Side-chain changes in a minibinder designed against a cupin domain

The binder covers an exposed strand at the C-terminal end of its target, a cupin domain-containing protein from Pseudomonadota, along with neighboring loops that mix acidic and hydrophobic side chains. The structures described here are computed rather than measured, so every effect on binding is a prediction.

Target sequence: MNNHSEKFCISRAKNATFENDQFRTWLSARDLGLATATNGAFGAQVTRAKELGHSTGKHYHEMTFQMIYVLNGWVKFWYENEGEFLLEKGDFVYHPPTAAHDLLDYSADVELLEVYSPSSPETIDV

Starting binder sequence: MSEKIRIRKPPDGAGFPGYSLIADLKEKKDYYLVHVLLKAKFLDPKDPNKFEIVKLEFKILKKDHGNIKEIVREIIKRVREKVKELQAQ

Structure prediction before any mutation:
Amino acid sequence: MNNHSEKFCISRAKNATFENDQFRTWLSARDLGLATATNGAFGAQVTRAKELGHSTGKHYHEMTFQMIYVLNGWVKFWYENEGEFLLEKGDFVYHPPTAAHDLLDYSADVELLEVYSPSSPETIDV
Amino acid sequence: MSEKIRIRKPPDGAGFPGYSLIADLKEKKDYYLVHVLLKAKFLDPKDPNKFEIVKLEFKILKKDHGNIKEIVREIIKRVREKVKELQAQ
């Protein structure tokens, strides 16, 4: 049984690469190294869109924590039991991740910081 | 009436493989009959497309699970156990 401790981590933006999302190819993500540094306890990424005209559809996660902060552009979300919200640069949202949500629309220049726990949860489509 | 539930999980970076599945739930009087088609993709640099396809069948008692999200959580639990078994082979 591995009991390895957490590690120090810096991710430099000037050296960053964005990789295609495995499930939604119209998104790309820059991994921030948090999953490795925390042995999977937390994950973090910067998300960009590669194409306009898409949505995620309603889904939820087997997560204990998820937050989103808008770094650039704008994004429109639907949240179960709350409604639709347009979030702009500088805005923050927390929603219990086991409640359903949908990324409805976004600007071409959208950038989102996402932090979540655990780092690789199940996603369930609704 | 049956329902289809789609679940996916990426690999966790600590060796637990990613997987995807479709679960078909058939409601009975006292339980749900669950059929799962599971695809588990093991990370192997020499064979990056290596995967296993497994069919699972089990019952989930209604008295123990009051809503669909609780049923899904039980499905995930059993699937994670099966993936762990397959990895240990």

The binder's first strand pairs with target Thr123 and Asp125, the following loop meets target Phe23 and Ser120, and its helix lies against target Tyr60, Glu62, Glu122 and Ile124. Each mutant is made from, and compared with, the reference: the best design so far, initially the starting binder. Changes always concern the binder and come in groups, so individual contributions can only be inferred.

R6E/R8P/R73N is predicted to be very harmful, and no reliable complex emerges. In the reference, binder Arg8 forms a backbone hydrogen bond with target Thr123 and a salt bridge with Asp125, while binder Arg73 pairs with target Glu62. Proline cannot donate a backbone hydrogen bond, asparagine is uncharged, and binder Glu6 would bring negative charge near target Asp125; any of these could contribute.

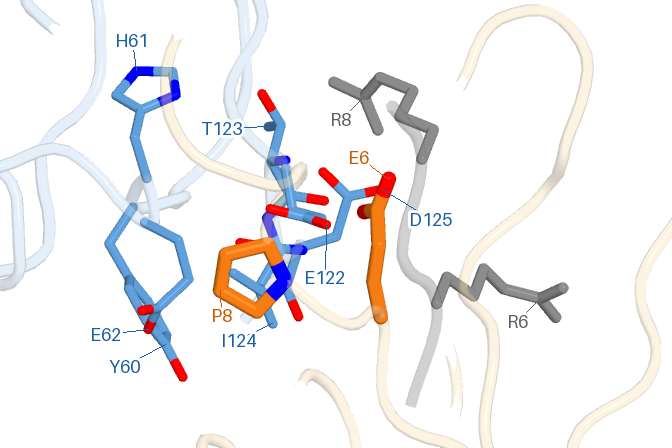
R8P and R6E, overlaid on the reference pose near target Glu122 to Asp125, with old side chains gray, new ones orange and target residues blue. Only one of the repeated predictions is pictured each time, with dashes for its possible hydrogen bonds; the discussion ignores those that don't recur across predictions.

With R6K/R8M/P10D, the modelled interaction gets much weaker. Strand pairing survives, but binder Met8 cannot form the salt bridge to target Asp125. In the loop, Asp10 bonds to target Ser120 through its backbone but gives up the proline's contact with target Phe23, and its charge may suit this acidic neighborhood poorly.

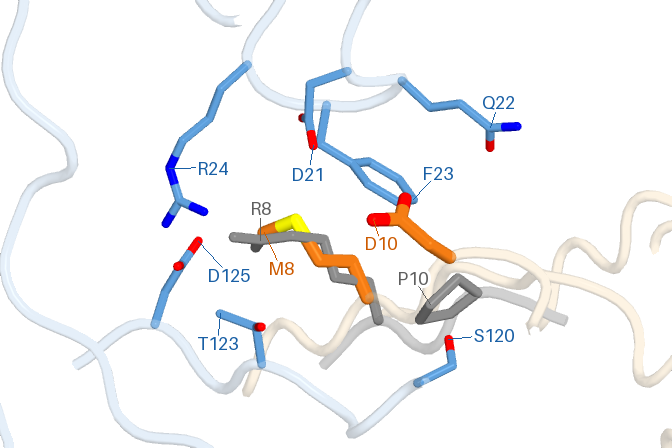
R8M and P10D near target Asp21, Phe23, Ser120 and Asp125.

R8K/A14T/V72Y/R80Y has far lower predicted affinity, and its position on the target is uncertain. Tyrosine cannot reproduce the salt bridge from binder Arg80 to target Glu122, and it is much bulkier than binder Val72, which rests against target Ile124. Without a dependable structure, the cause remains open.

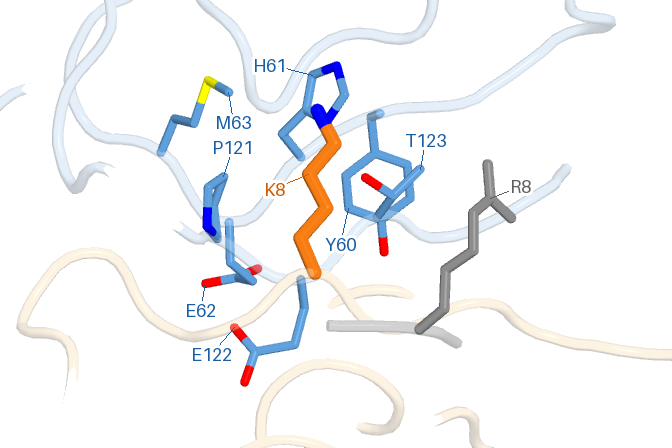
R8K, overlaid on the reference pose, with target Pro121, Glu122 and Thr123.

For P10K/P11K/S20E/K41F, predicted affinity is higher. Binder Lys10 keeps the proline's contact with target Phe23 and adds a salt bridge to Asp21 and a backbone hydrogen bond to Ser120, while Lys11 only grazes target Gln22. Binder Glu20 and Phe41, on the second and third strands, now also meet target Phe23, where their predecessors made no lasting contact. Enclosing this ring while pairing a nearby charge plausibly explains the gain. All four changes enter the reference.

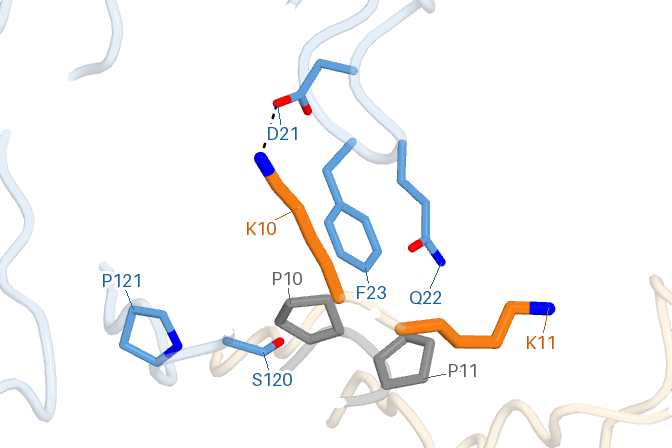
P10K and P11K beside target Asp21, Gln22, Phe23 and Ser120.

With K9R/D12S/V72A, the modelled interface improves. Binder Arg9 lies along target Ser120 and Glu122, as the lysine did, but adds a salt bridge to Glu122, perhaps through its longer reach. Binder Ser12 gives up the aspartate's hydrogen bond to target Ser119, and Ala72 no longer reaches target Ile124, while binder Phe16 gains contact with target Ser120. The gains apparently outweigh the losses, and all three changes are carried forward.

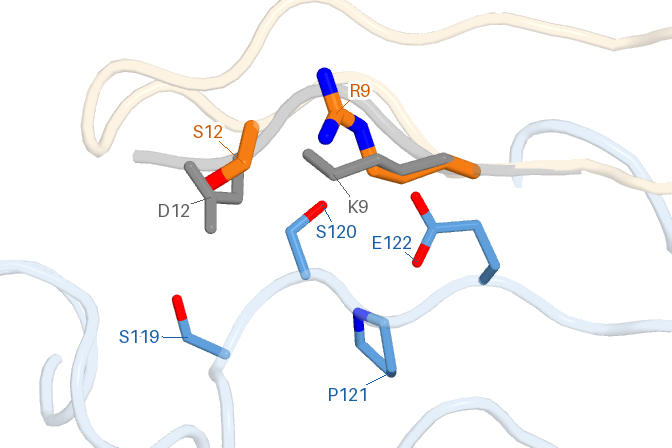
K9R and D12S beside target Ser119, Ser120 and Glu122.

R6Q/E20R/R73K makes the modelled interaction considerably weaker. Binder Gln6 keeps the backbone bond to target Asp125 but loses the arginine's additional contact with it. Binder Arg20 still touches target Phe23, and Lys73 still pairs with target Glu62, so the contacts hardly explain so large a decline.

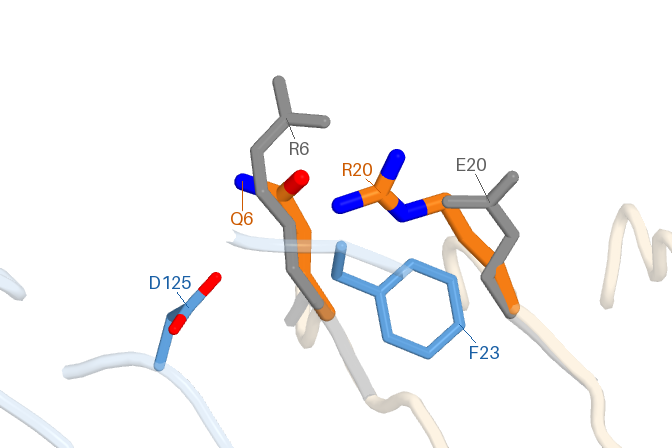
R6Q and E20R with target Phe23 and Asp125.

R9K/K10P/K69R/R80K is predicted to be harmful. Restoring the original binder residues at positions 9 and 10 removes their salt bridges to target Glu122 and Asp21. On the helix, Arg69 gains a bridge to target Glu80 and Lys80 keeps the one to target Glu122, which suggests that the cost lies in the strand and loop.

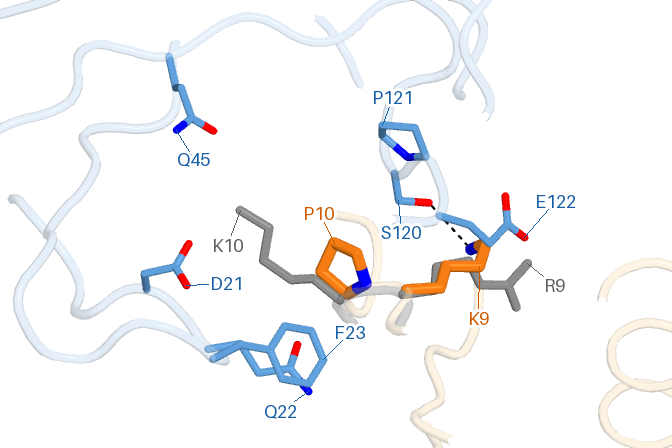
R9K and K10P near target Asp21, Phe23, Ser120 and Glu122.

Predicted affinity falls steeply with I7L/R8F/R9L/E20M. Binder Leu7 and Met20 retain the earlier contacts, and Phe8 and Leu9 still lie against the target, but the salt bridges to target Asp125 and Glu122 disappear. Binder Ala14 and Phe16 also lose contact with target Ala35 and Ser120. Hydrophobic contact seems a poor substitute for charge pairing along this strand.

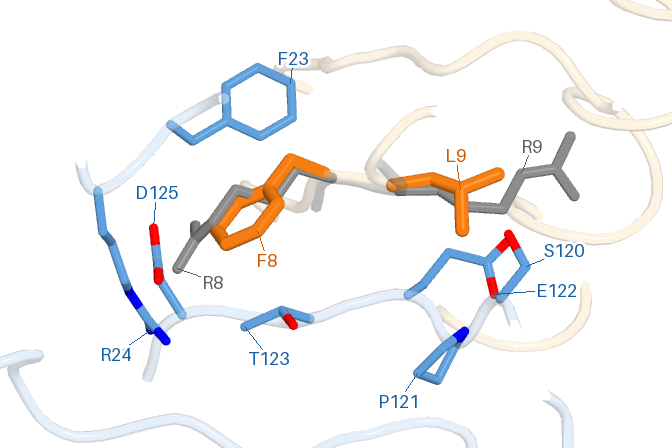
R8F and R9L with target Phe23, Glu122, Thr123 and Asp125.

The modelled interface deteriorates with H35Q/F41K/R80K. Binder position 35 makes no persistent target contact as either residue, and Lys80 preserves the bridge to target Glu122. The clearest difference is that binder Lys41 only brushes target Phe23, consistent with a useful role for the aromatic ring it replaces.

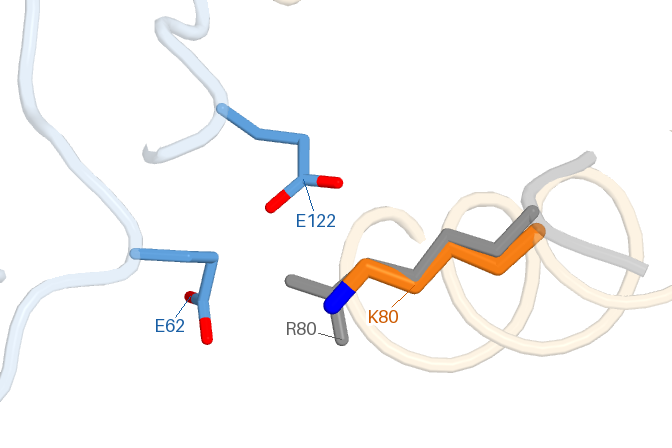
R80K beside target Glu62 and Glu122.

K10I/S12L/R80F is predicted to be strongly harmful. Binder Ile10 still meets target Phe23 and Ser120 but cannot pair with Asp21, and binder Phe80 leaves the interface, giving up the bridge to target Glu122. New contact between binder Leu12 and target Ser119 and Ser120 does not appear to compensate.

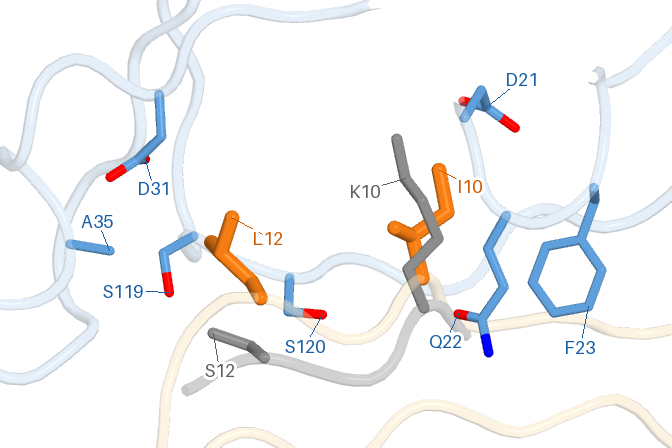
K10I and S12L near target Asp21, Phe23, Ser119 and Ser120.

For K11Y/S12N/F41A/I76K, the modelled interaction is much weaker. Binder Ala41 is too short to reach target Phe23, and Lys76 trades the isoleucine's contact with target Ile124 for a salt bridge to Glu62. Binder Arg9 also loses its bridge to target Glu122. These losses probably outweigh the added contacts, including those of binder Tyr11 with target Gln22 and binder Asn12 with target Ser119.

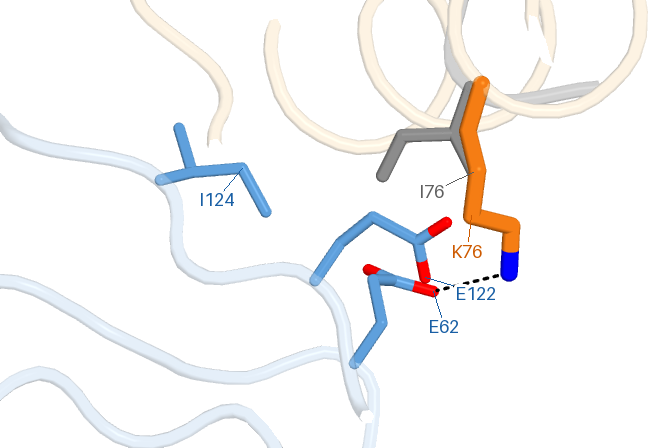
I76K among target Glu62, Glu122 and Ile124.

R6E/R9V/A72Y lowers predicted affinity sharply. Binder Glu6 keeps its backbone bond but sets a negative charge beside target Asp125, and Val9 cannot pair with target Glu122. Binder Tyr72 only skims target Tyr60, as the alanine did, while binder Ile76 loses target Ile124. Poorer charge matching is a likely contributor.

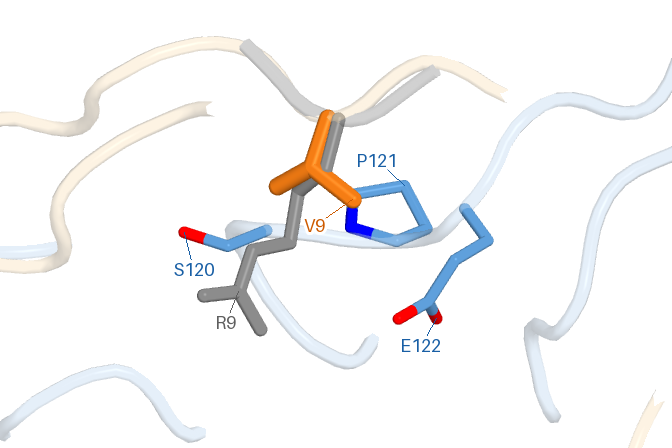
R9V beside target Ser120, Pro121 and Glu122.

With K10F/A14D/K69R, the modelled interface deteriorates markedly. Binder Phe10 spreads over target Asp21, Gln22 and Phe23 but forms no salt bridge, and binder Arg9 loses its bridge to target Glu122. Binder Asp14 abandons the alanine's small nonpolar contact with target Ala35. Since Arg69 keeps the lysine's contacts, the loop changes are the likelier cause.

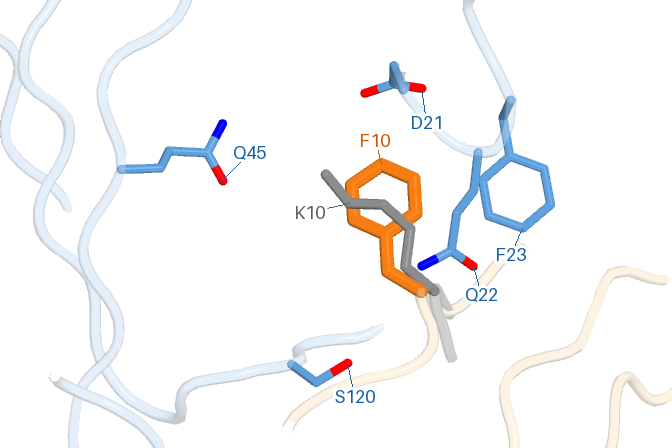
K10F with target Asp21, Gln22, Phe23 and Ser120.

Predicted affinity is lower for R8K/K11R/E20L. Binder Lys8 retains the charge and the strand pairing but not the bridge to target Asp125, suggesting that arginine's length or shape matters here. Binder Leu20 largely withdraws from target Phe23, while Arg11 keeps the reference's backbone bond to target Gln22.

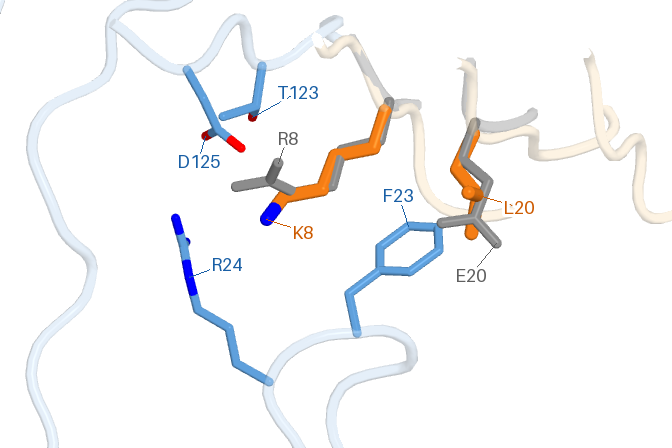
R8K and E20L near target Phe23, Arg24, Thr123 and Asp125.

R9G/A72V/R73Y greatly weakens the modelled interaction. Binder Gly9 has no side chain to pair with target Glu122 and may make the strand more flexible. Binder Tyr73 touches target Glu62 without the arginine's salt bridge. Binder Val72 regains target Ile124, but binder Ile76 loses it, so the helix seems to gain little in return.

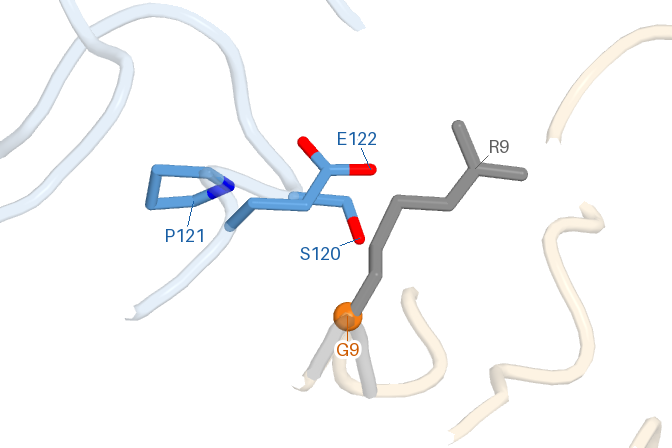
R9G beside target Ser120, Pro121 and Glu122.

R6N/R9Y/F41L/I76L is predicted to be highly harmful. Binder Asn6 adds a hydrogen bond to target Asp125 and Leu41 still meets target Phe23, but Tyr9 forms no bridge to target Glu122, and several loop contacts disappear. Binder Leu76 misses target Ile124, hinting that shape counts here as well as hydrophobicity.

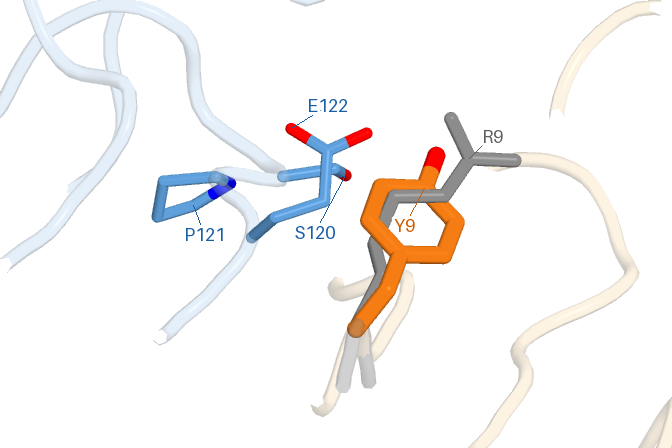
R9Y with target Ser120, Pro121 and Glu122.

With I7L/R9Q/A72L/R80V, predicted affinity is far lower, and the binder cannot be placed reliably. The changes remove the charges of binder Arg9 and Arg80, both partners of target Glu122, and alter the side chain at binder position 7, which lies against target Ile124. Lost charge pairing is a reasonable but unconfirmed explanation.

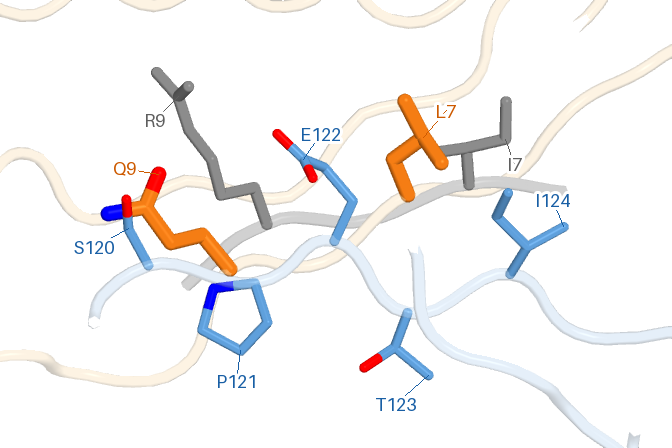
R9Q and I7L near target Ser120, Glu122 and Ile124.

The modelled interaction gets weaker with R8A/R9K/K11A/F16L. Binder Ala8 and Ala11 preserve their backbone bonds, but Ala8 and Lys9 lack the bridges to target Asp125 and Glu122. Binder Leu16 loses the phenylalanine's contacts with target Gly40 and Ser120. A new bridge from binder Lys69 to target Glu80 apparently cannot make up the difference.

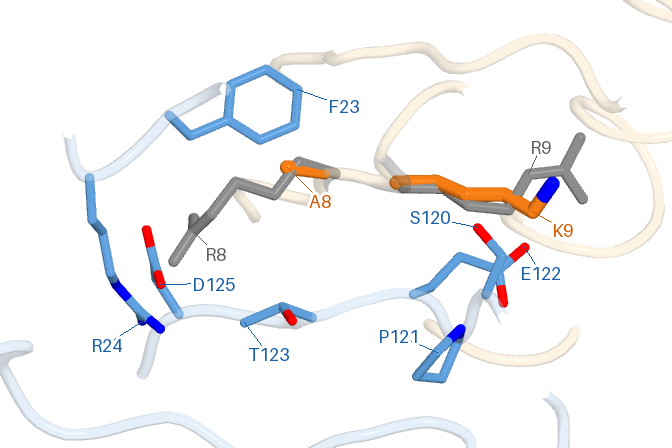
R8A and R9K with target Phe23, Glu122, Thr123 and Asp125.

The best design overall is the reference carrying K9R/P10K/P11K/D12S/S20E/K41F/V72A. Its interface is modelled with confidence, and its predicted affinity is much higher than that of the starting binder.

Final binder sequence: MSEKIRIRRKKSGAGFPGYELIADLKEKKDYYLVHVLLKAFFLDPKDPNKFEIVKLEFKILKKDHGNIKEIAREIIKRVREKVKELQAQ

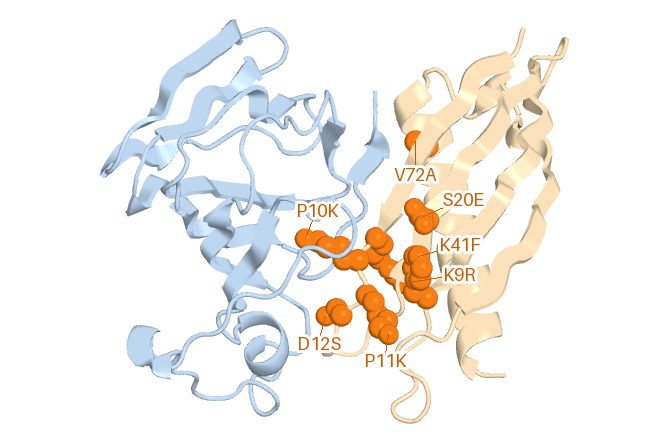
The whole final complex, with the target pale blue, the binder pale orange and side chains that differ from the start shown as orange spheres.

The predictions favor a binder that pairs its backbone with target Thr123 and Asp125, through positions 8 and 6, and meets the surrounding acidic residues with long, positively charged side chains. Binder Arg8 serves target Asp125, binder Arg9 and Arg80 serve target Glu122, binder Lys10 serves target Asp21, and binder Arg73 serves target Glu62. Arginine appears preferable at positions 8 and 9, where lysine does not form the same bridges.

The favored nonpolar contacts are equally specific: binder Phe41, supported by Lys10 and Glu20, against target Phe23; binder Ile7 and Ile76 against target Ile124; and binder Ala14 and Phe16 against target Ala35 and Ser120, respectively. Although no change is tested alone, the predictions argue against replacing the charge-pairing residues with neutral ones, placing acids at binder positions 6 or 10, putting proline in the paired strand, or removing the ring at position 41.